# Substitutions in a minibinder against 7,8-dihydroneopterin aldolase

The target is a bacterial 7,8-dihydroneopterin aldolase: MSDVIEIRGLRVSAIVGVLPEERDREQPLVIDLDLERPFGASATSDDVASTTNYAVVLALVESIVIEGRFQLLETLAHRAARAVLDFDHDIVWVRLRAHKVRPPVPQDVATLGVSCTLHRDT

The starting binder is: QRIEDALRRFSLANLDELIAAIERALAEDKEYGVLRLRVPGSSVAAADNVAMYFLPGEDGDEDDPRHVIVAADRAGLRRLLDIVREYRRRQ

Folding the sequences together gives this model.
């Protein structure tokens, strides 16, 4: 049983990947995010201050992805998920999925991505 | 990691730049702020709706930073401003 905030389809244009073409030009990424956080006090009080400010989470994730210029999607996903988990100490776990919309592979795939799940270890 | 501990990575010029950036963000009446400064390190410092993410250098070099990212809502920005001003005064 868990209370989960779901974010789907965050579109970010960023430098990511190891190929020369990828290092030179931004590519479209789609990011999905799940945050387990008790709704508790905010569900009872209707008080924004007692819940995760998902606008800040989205801005944080977007900035990390853009500024990171990561070589590996795994690194991007792990760093962004870690930052979200550390931002709000009431978050129990974060799952972040990052997908290249136009994967630079010869095979005909719809998307190529990674999923990273981090749990609070305290 | 405590915000004050992360501020040890900042030079006096970096602290002044951070204060100015927070002041600009608050003046723009934004609901949240994302600030970018060049400061060494590769860590996250957080407290109550404030996060500072130290982005490592391109090859993962923790001593060659590109940016620190500060994400916060308005209350977090005001609290961070107070913390940074007090820390700066003591330097």
């Amino acid at each position: 049983m868990s209370d989960v905030i779901e974010i789907r389809g965050l579109r970010v244009s960023a430098i990511v990947g190891v190929l020369p073409e990828e290092r030179d030009r931004e590519q479209p990424l789609v990011i999905d995010l799940d945050l387990e956080r008790p709704f508790g006090a905010s569900a009872t009080s209707d008080d924004v201050a007692s819940t995760t400010n998902y606008a800040v989470v989205l801005a944080l994730v977007e900035s990390i992805v853009i500024e990171g210029r990561f070589q590996l999607l795994e690194t991007l996903a792990h760093r962004a998920a870690r930052a979200v988990l550390d931002f709000d100490h009431d978050i129990v776990w974060v799952r972040l999925r990052a997908h290249k919309v136009r994967p630079p592979v010869p095979q005909d795939v719809a998307t190529l991505g990674v999923s990273c799940t981090l749990h609070r270890d305290t | 990691q405590r915000i004050e501990d992360a501020l040890r990575r900042f030079s006096l010029a970096n602290l002044d730049e951070l204060i100015a950036a927070i002041e600009r963000a608050l003046a723009e009446d934004k609901e949240y702020g994302v600030l970018r400064l060049r400061v060494p390190g590769s860590s996250v410092a957080a407290a109550d709706n404030v996060a500072m993410y130290f982005l490592p250098g391109e090859d993962g070099d923790e001593d060659d930073p590109r940016h620190v990212i500060v994400a916060a809502d308005r209350a977090g920005l005001r609290r961070l401003l107070d913390i940074v001003r007090e820390y700066r005064r003591r330097q």

Every structure and binding outcome here is a computed prediction, with no affinity measurement behind it.

1. We begin with A71→E, in the binder's fourth strand, and computed binding goes down. A small side chain becomes larger and charged, but neither design has a reliable placement on the target, so contacts cannot explain the result. The starting design remains the parent, the best design so far.

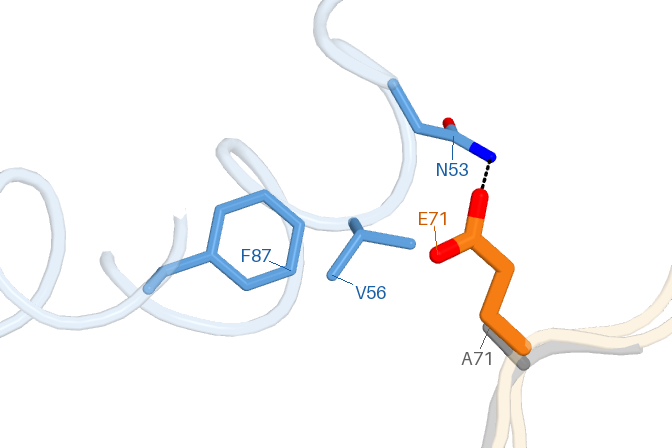
A71→E near target N53, V56 and F87, with the old binder laid onto the new pose, the old side chain gray, the new one orange and target residues blue. Each close-up shows one of several predicted models, with close polar atoms joined by dashes; a bond that most other predictions lack is treated as absent in the text.

2. This variant combines E58→S in a loop with I69→N and D73→Y in the fourth strand, and it comes out behind in the prediction. The binding pose is still uncertain, and the effects of the substitutions cannot be separated.

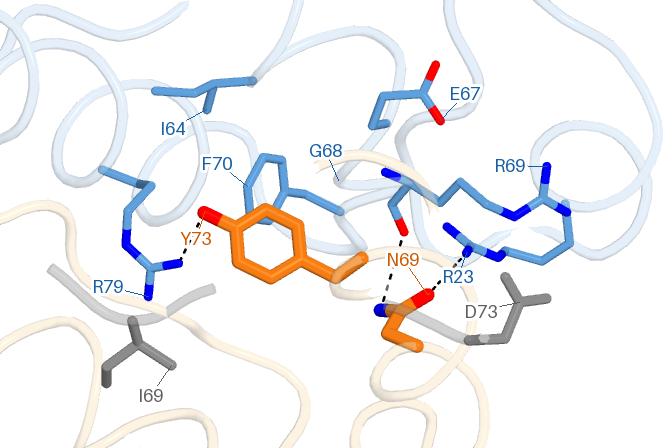
I69→N and D73→Y near target I64, E67, F70 and R79, with the old binder laid onto the new pose.

3. With the loop substitution L55→I, computed binding stays about level. One aliphatic side chain replaces another of the same size, no dependable pose emerges, and the parent stays.

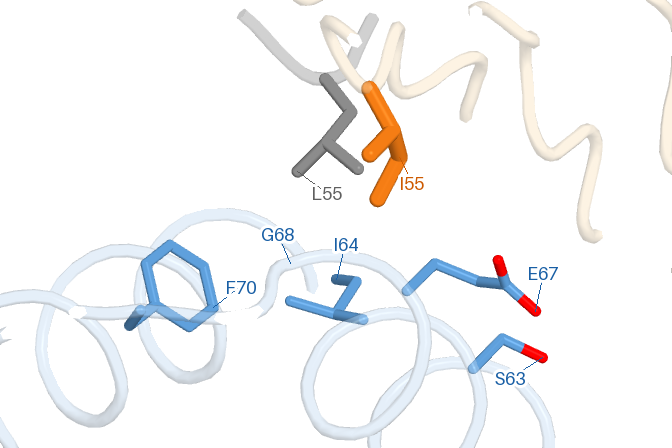
L55→I beside target S63, I64, E67, G68 and F70.

4. Next is Y32→V, in the first strand, and the modelled interface improves. The binder now has a credible pose, with its V32 against target A55. A compact hydrophobic side chain probably fits against this helix more easily than a bulky tyrosine. This variant becomes the parent.

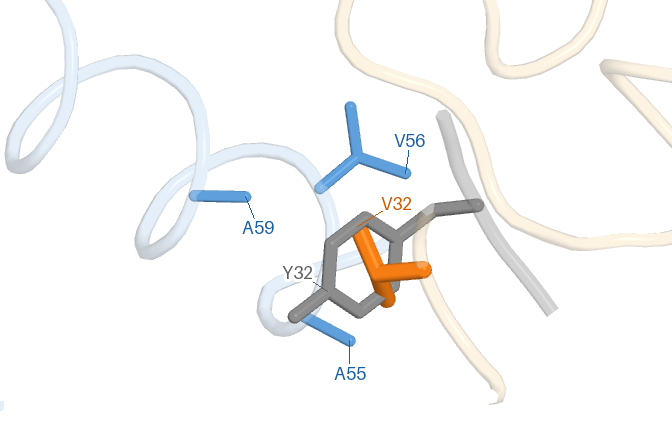
Y32→V with target A55, V56 and A59.

5. V50→Y, in the third strand, leaves the prediction essentially unchanged. Valine and tyrosine both just graze target F87, so the added ring seems to find nothing more to hold. The substitution is not kept.

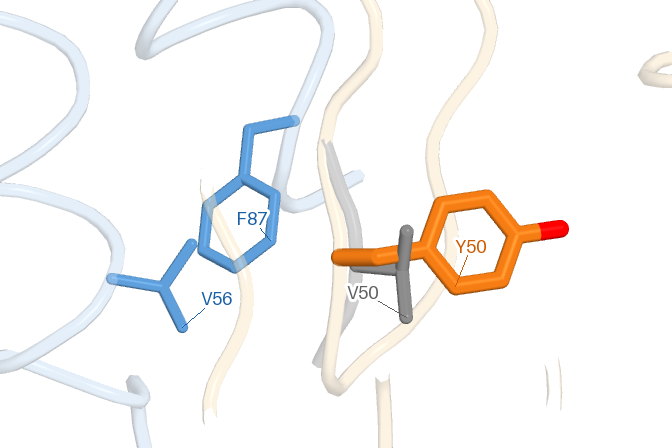
V50→Y near target V56 and F87.

6. Now D29→G, V32→F, S43→P and I83→E arrive together, and computed binding goes down. The pose becomes uncertain again. Of the residues replaced, only V32 has a steady partner in the parent, target A55. Restoring an aromatic ring may crowd that spot, although the other substitutions could disturb the binder's fold.

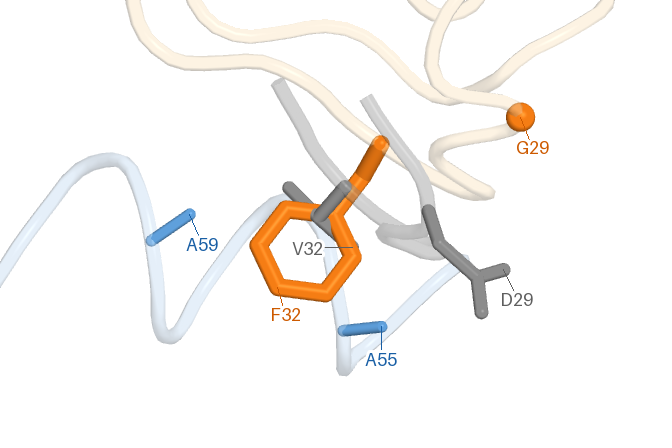
V32→F and D29→G with target A55 and A59.

7. A51→G, in the third strand, roughly ties with the parent in the prediction. The alanine rests against target L60 and F87, whereas glycine only brushes F87. The methyl group is apparently dispensable, but the parent keeps it.

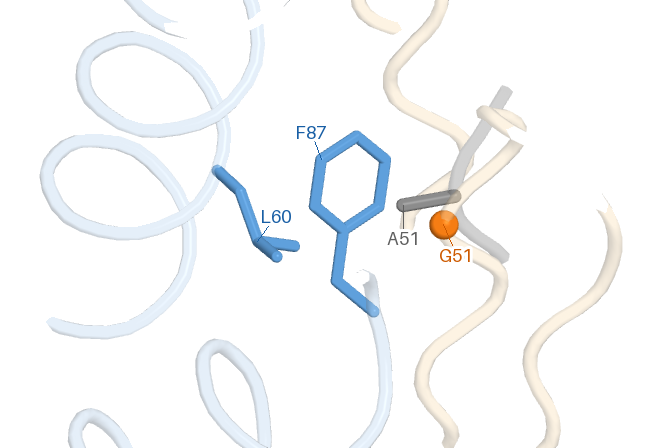
A51→G beside target L60 and F87.

8. With R2→I, A51→E and R66→F, the modelled interface deteriorates sharply. No reliable pose remains. In the parent, binder R2 only skims target D86 and H89, and binder R66 has no steady partner. Suspicion falls on the new glutamate, which would bring a charge against hydrophobic target L60 and F87, though it is not tested alone.

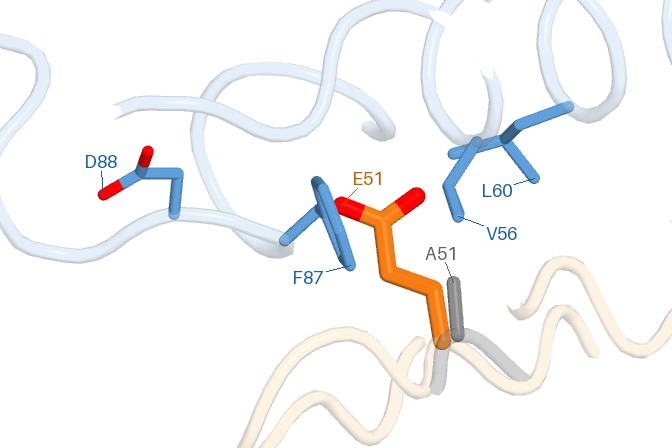
A51→E near target V56, L60, F87 and D88, with the variant laid onto the parent's pose.

9. The variant carrying V39→A, L55→F and D64→A comes out ahead in the prediction. Binder positions 39 and 64 make no lasting target contact before or after. Binder L55 meets target E67, while F55 spreads across I64, E67 and G68, and binder I69 loses its contact with I64. The broader ring plausibly supplies the gain, without being isolated as its cause. All three substitutions carry forward.

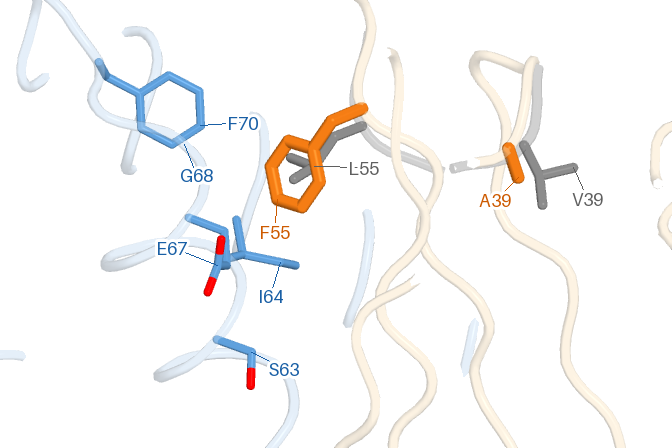
L55→F and V39→A with target S63, I64, E67, G68 and F70.

10. After A46→K, E58→Q and I69→V, computed binding goes down steeply, and the binder can no longer be placed with confidence. In the parent, binder A46 lies against target F87, and binder I69 against target S63 and E67, while position 58 has no regular contact. Lysine may suit the aromatic patch poorly, valine may reach less far, or both.

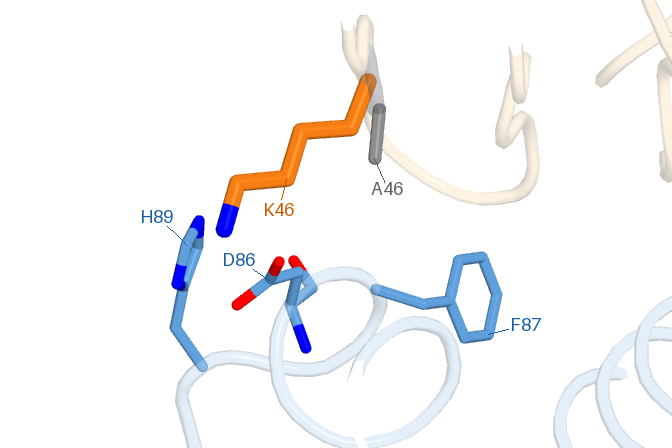
A46→K near target D86, F87 and H89, with the variant laid onto the parent's pose.

11. V50→P comes out far behind in the prediction. The valine's own contact is marginal, yet with proline both A46 and A51 of the binder lose their packing against target F87. Proline lacks a backbone amide hydrogen and probably distorts the strand. New hydrogen bonds from binder D48 and D59 to target H89 and Q71, respectively, do not compensate, nor does binder V32 reaching target V56.

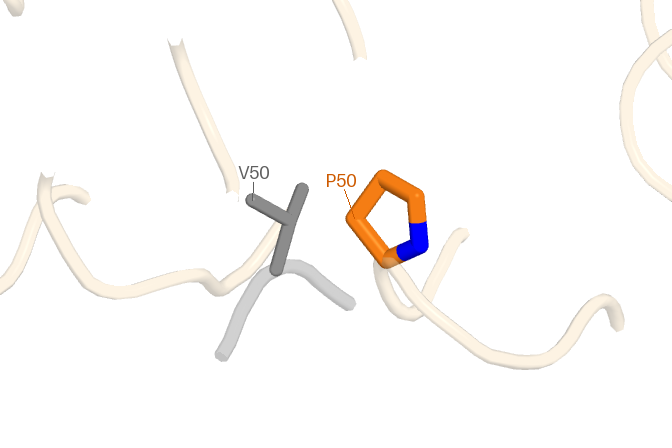
V50→P, with no target residue near enough to draw.

12. With H67→D, in the fourth strand, computed binding goes up. The histidine grazes target E67, and the aspartate has no steady partner. Elsewhere, binder V32 gains target V56 and binder I69 regains target I64, while binder A46 leaves target F87. The benefit therefore looks indirect, perhaps a small shift in how the binder sits. This is the new parent.

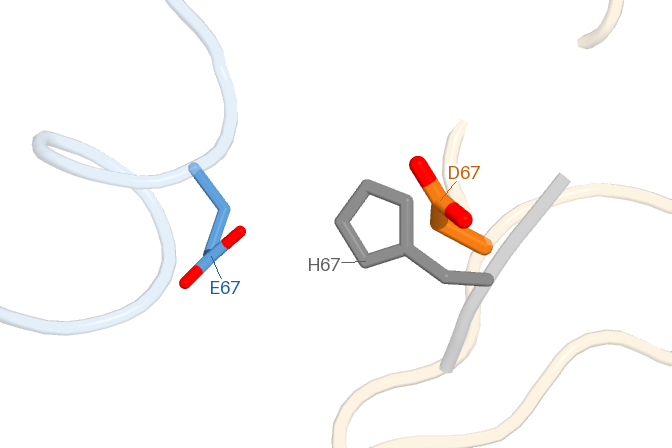
Binder H67→D beside target E67.

13. L12→D, V32→D, Y53→F and D73→N together make the modelled interface deteriorate severely, leaving no trustworthy pose. In the parent, V32 touches target A55 and V56, Y53 lies on target I64 and A83, and D73 skims target N53 and V56. Aspartate at binder position 32 seems a poor match for its nonpolar partners. However, the lost tyrosine hydroxyl or a new charge in the binder's second helix could also matter.

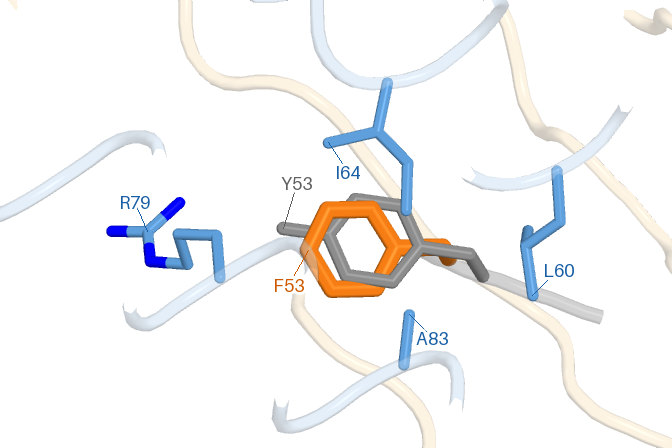
Y53→F with target L60, I64, R79 and A83.

14. N14→Q, in the second helix, makes no appreciable difference to computed binding. Neither amide holds a target contact. Binder A46 picks up target F87 and binder N49 picks up target N53, without evident benefit, so the parent stands.

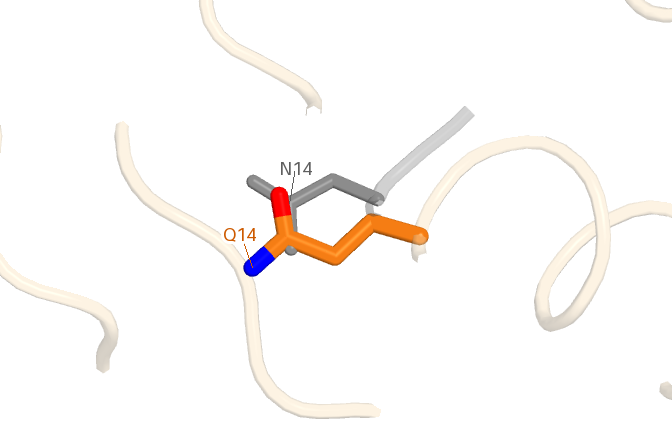
N14→Q, with no target residue within drawing range.

15. For V84→A, in the third helix, the prediction holds about steady. Neither side chain engages the target. Binder V44 and A46 gain target D86 and F87, and binder N49 forms a hydrogen bond to target N53, while binder V32 loses target V56. This reshuffling brings no net advantage, and V84 stays.

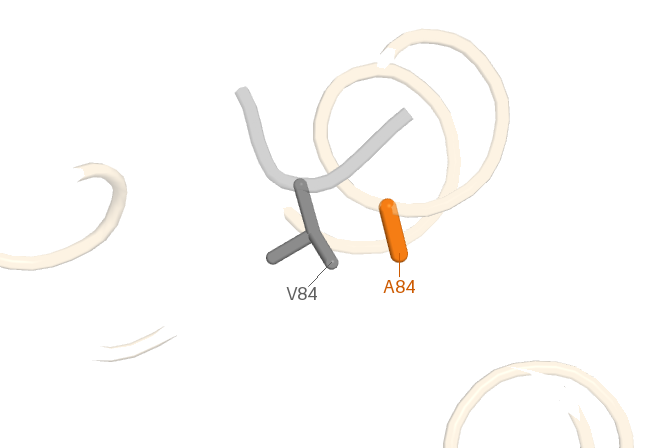
V84→A, with no target residue close enough to show.

16. With F55→R, computed binding goes down. The phenylalanine covers target I64, E67 and G68, whereas arginine only brushes the last two and forms no salt bridge with E67. Contacts gained by binder V44 and A46 do not rescue it. This single substitution suggests that the site rewards hydrophobic coverage more than an opposite charge.

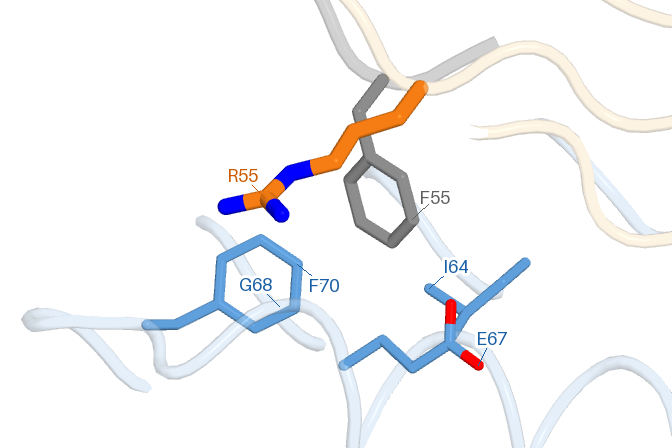
F55→R beside target I64, E67, G68 and F70.

17. The combination of L35→V, S43→G, A47→D and G57→S comes out ahead in the prediction. Binder position 47 grazes target F87 before and after, and the others have no persistent contact. Binder V44 gains target A83 and D86, binder A46 regains target F87, and binder V32 loses target V56. Similar shifts bring no gain in variant 15, so the contacts do not fully explain this one. All four substitutions enter the parent.

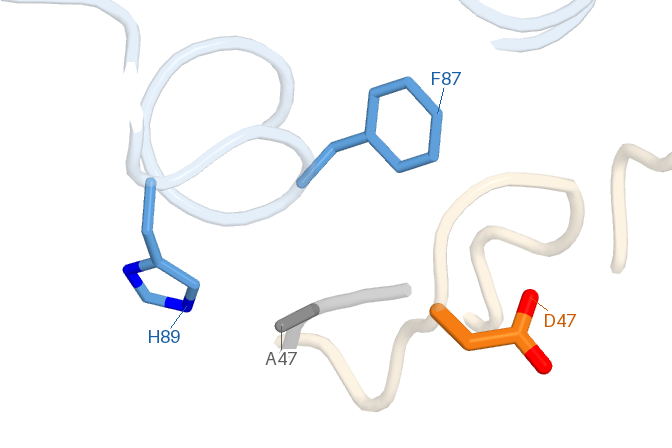
A47→D near target F87 and H89.

18. With D48→Y, F55→A, P65→V and I69→V, the modelled interface deteriorates greatly. Binder Y48 keeps the backbone hydrogen bond to target N53, adds a hydrogen bond to the backbone of target V48, and leans on target A49 and N53. But binder A55 loses the phenylalanine's contacts, and binder V69 retains target S63 while giving up I64 and E67. Binder position 65 remains without a partner, and binder D67 now lies near the like charge of target E67. The lost packing and this repulsion probably outweigh the tyrosine's additions.

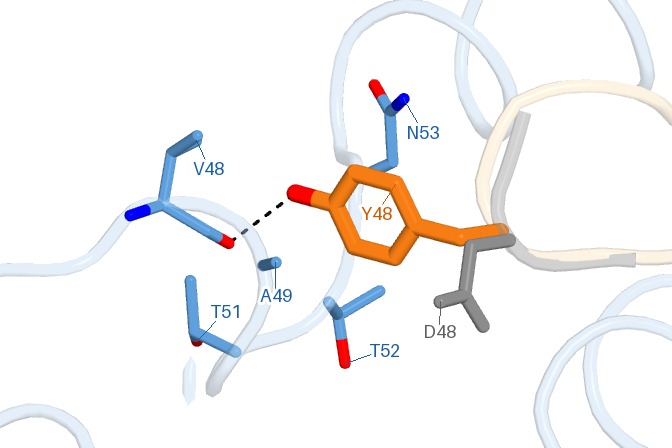
D48→Y with target V48, A49, T51, T52 and N53.

The best design overall is variant 17, which comes out far ahead of the start in the prediction and has a confidently modelled interface. It carries Y32→V, L35→V, V39→A, S43→G, A47→D, L55→F, G57→S, D64→A and H67→D.

Its sequence is: QRIEDALRRFSLANLDELIAAIERALAEDKEVGVVRLRAPGSGVAADDNVAMYFFPSEDGDEDAPRDVIVAADRAGLRRLLDIVREYRRRQ

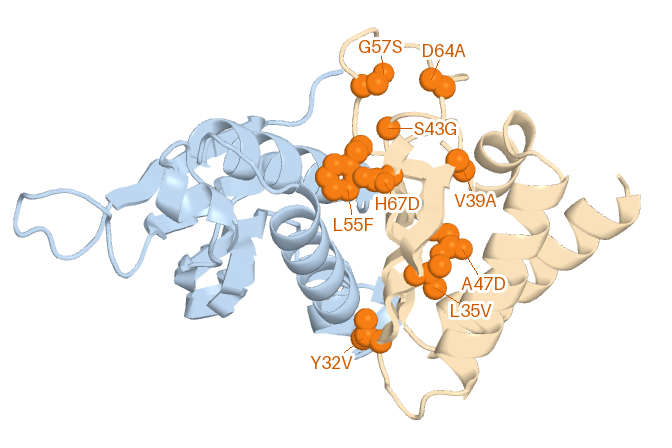
The whole final complex, with the target pale blue, the binder pale orange and side chains that differ from the start as orange spheres.

The predictions favor a binder that lays mostly hydrophobic strands and loops across the target's helices. Larger side chains gather around target I64: binder F55 also covers E67 and G68, binder I69 also reaches S63 and E67, and binder Y53 extends to A83. Compact ones fill the rest, with V32 on target A55, A71 on target A59 and L60, A51 on target L60 and F87, A46 on target F87, and V44 on target A83 and D86. Binder D48, through a backbone hydrogen bond, and D73, also hydrogen bonded, hold target N53. Binder R36 forms a salt bridge with target E67 and binder P56 rests on target R79, although no variant tests either.

The clearest predicted preferences, from single substitutions, are valine over tyrosine at binder position 32, phenylalanine over arginine at 55, aspartate over histidine at 67, alanine over glutamate at 71, and no proline at 50. Less directly, the combined variants argue against charges at binder positions 32, 46 and 51, and against shrinking F55 or I69. In these models, extra hydrogen bonds do not make up for lost hydrophobic packing.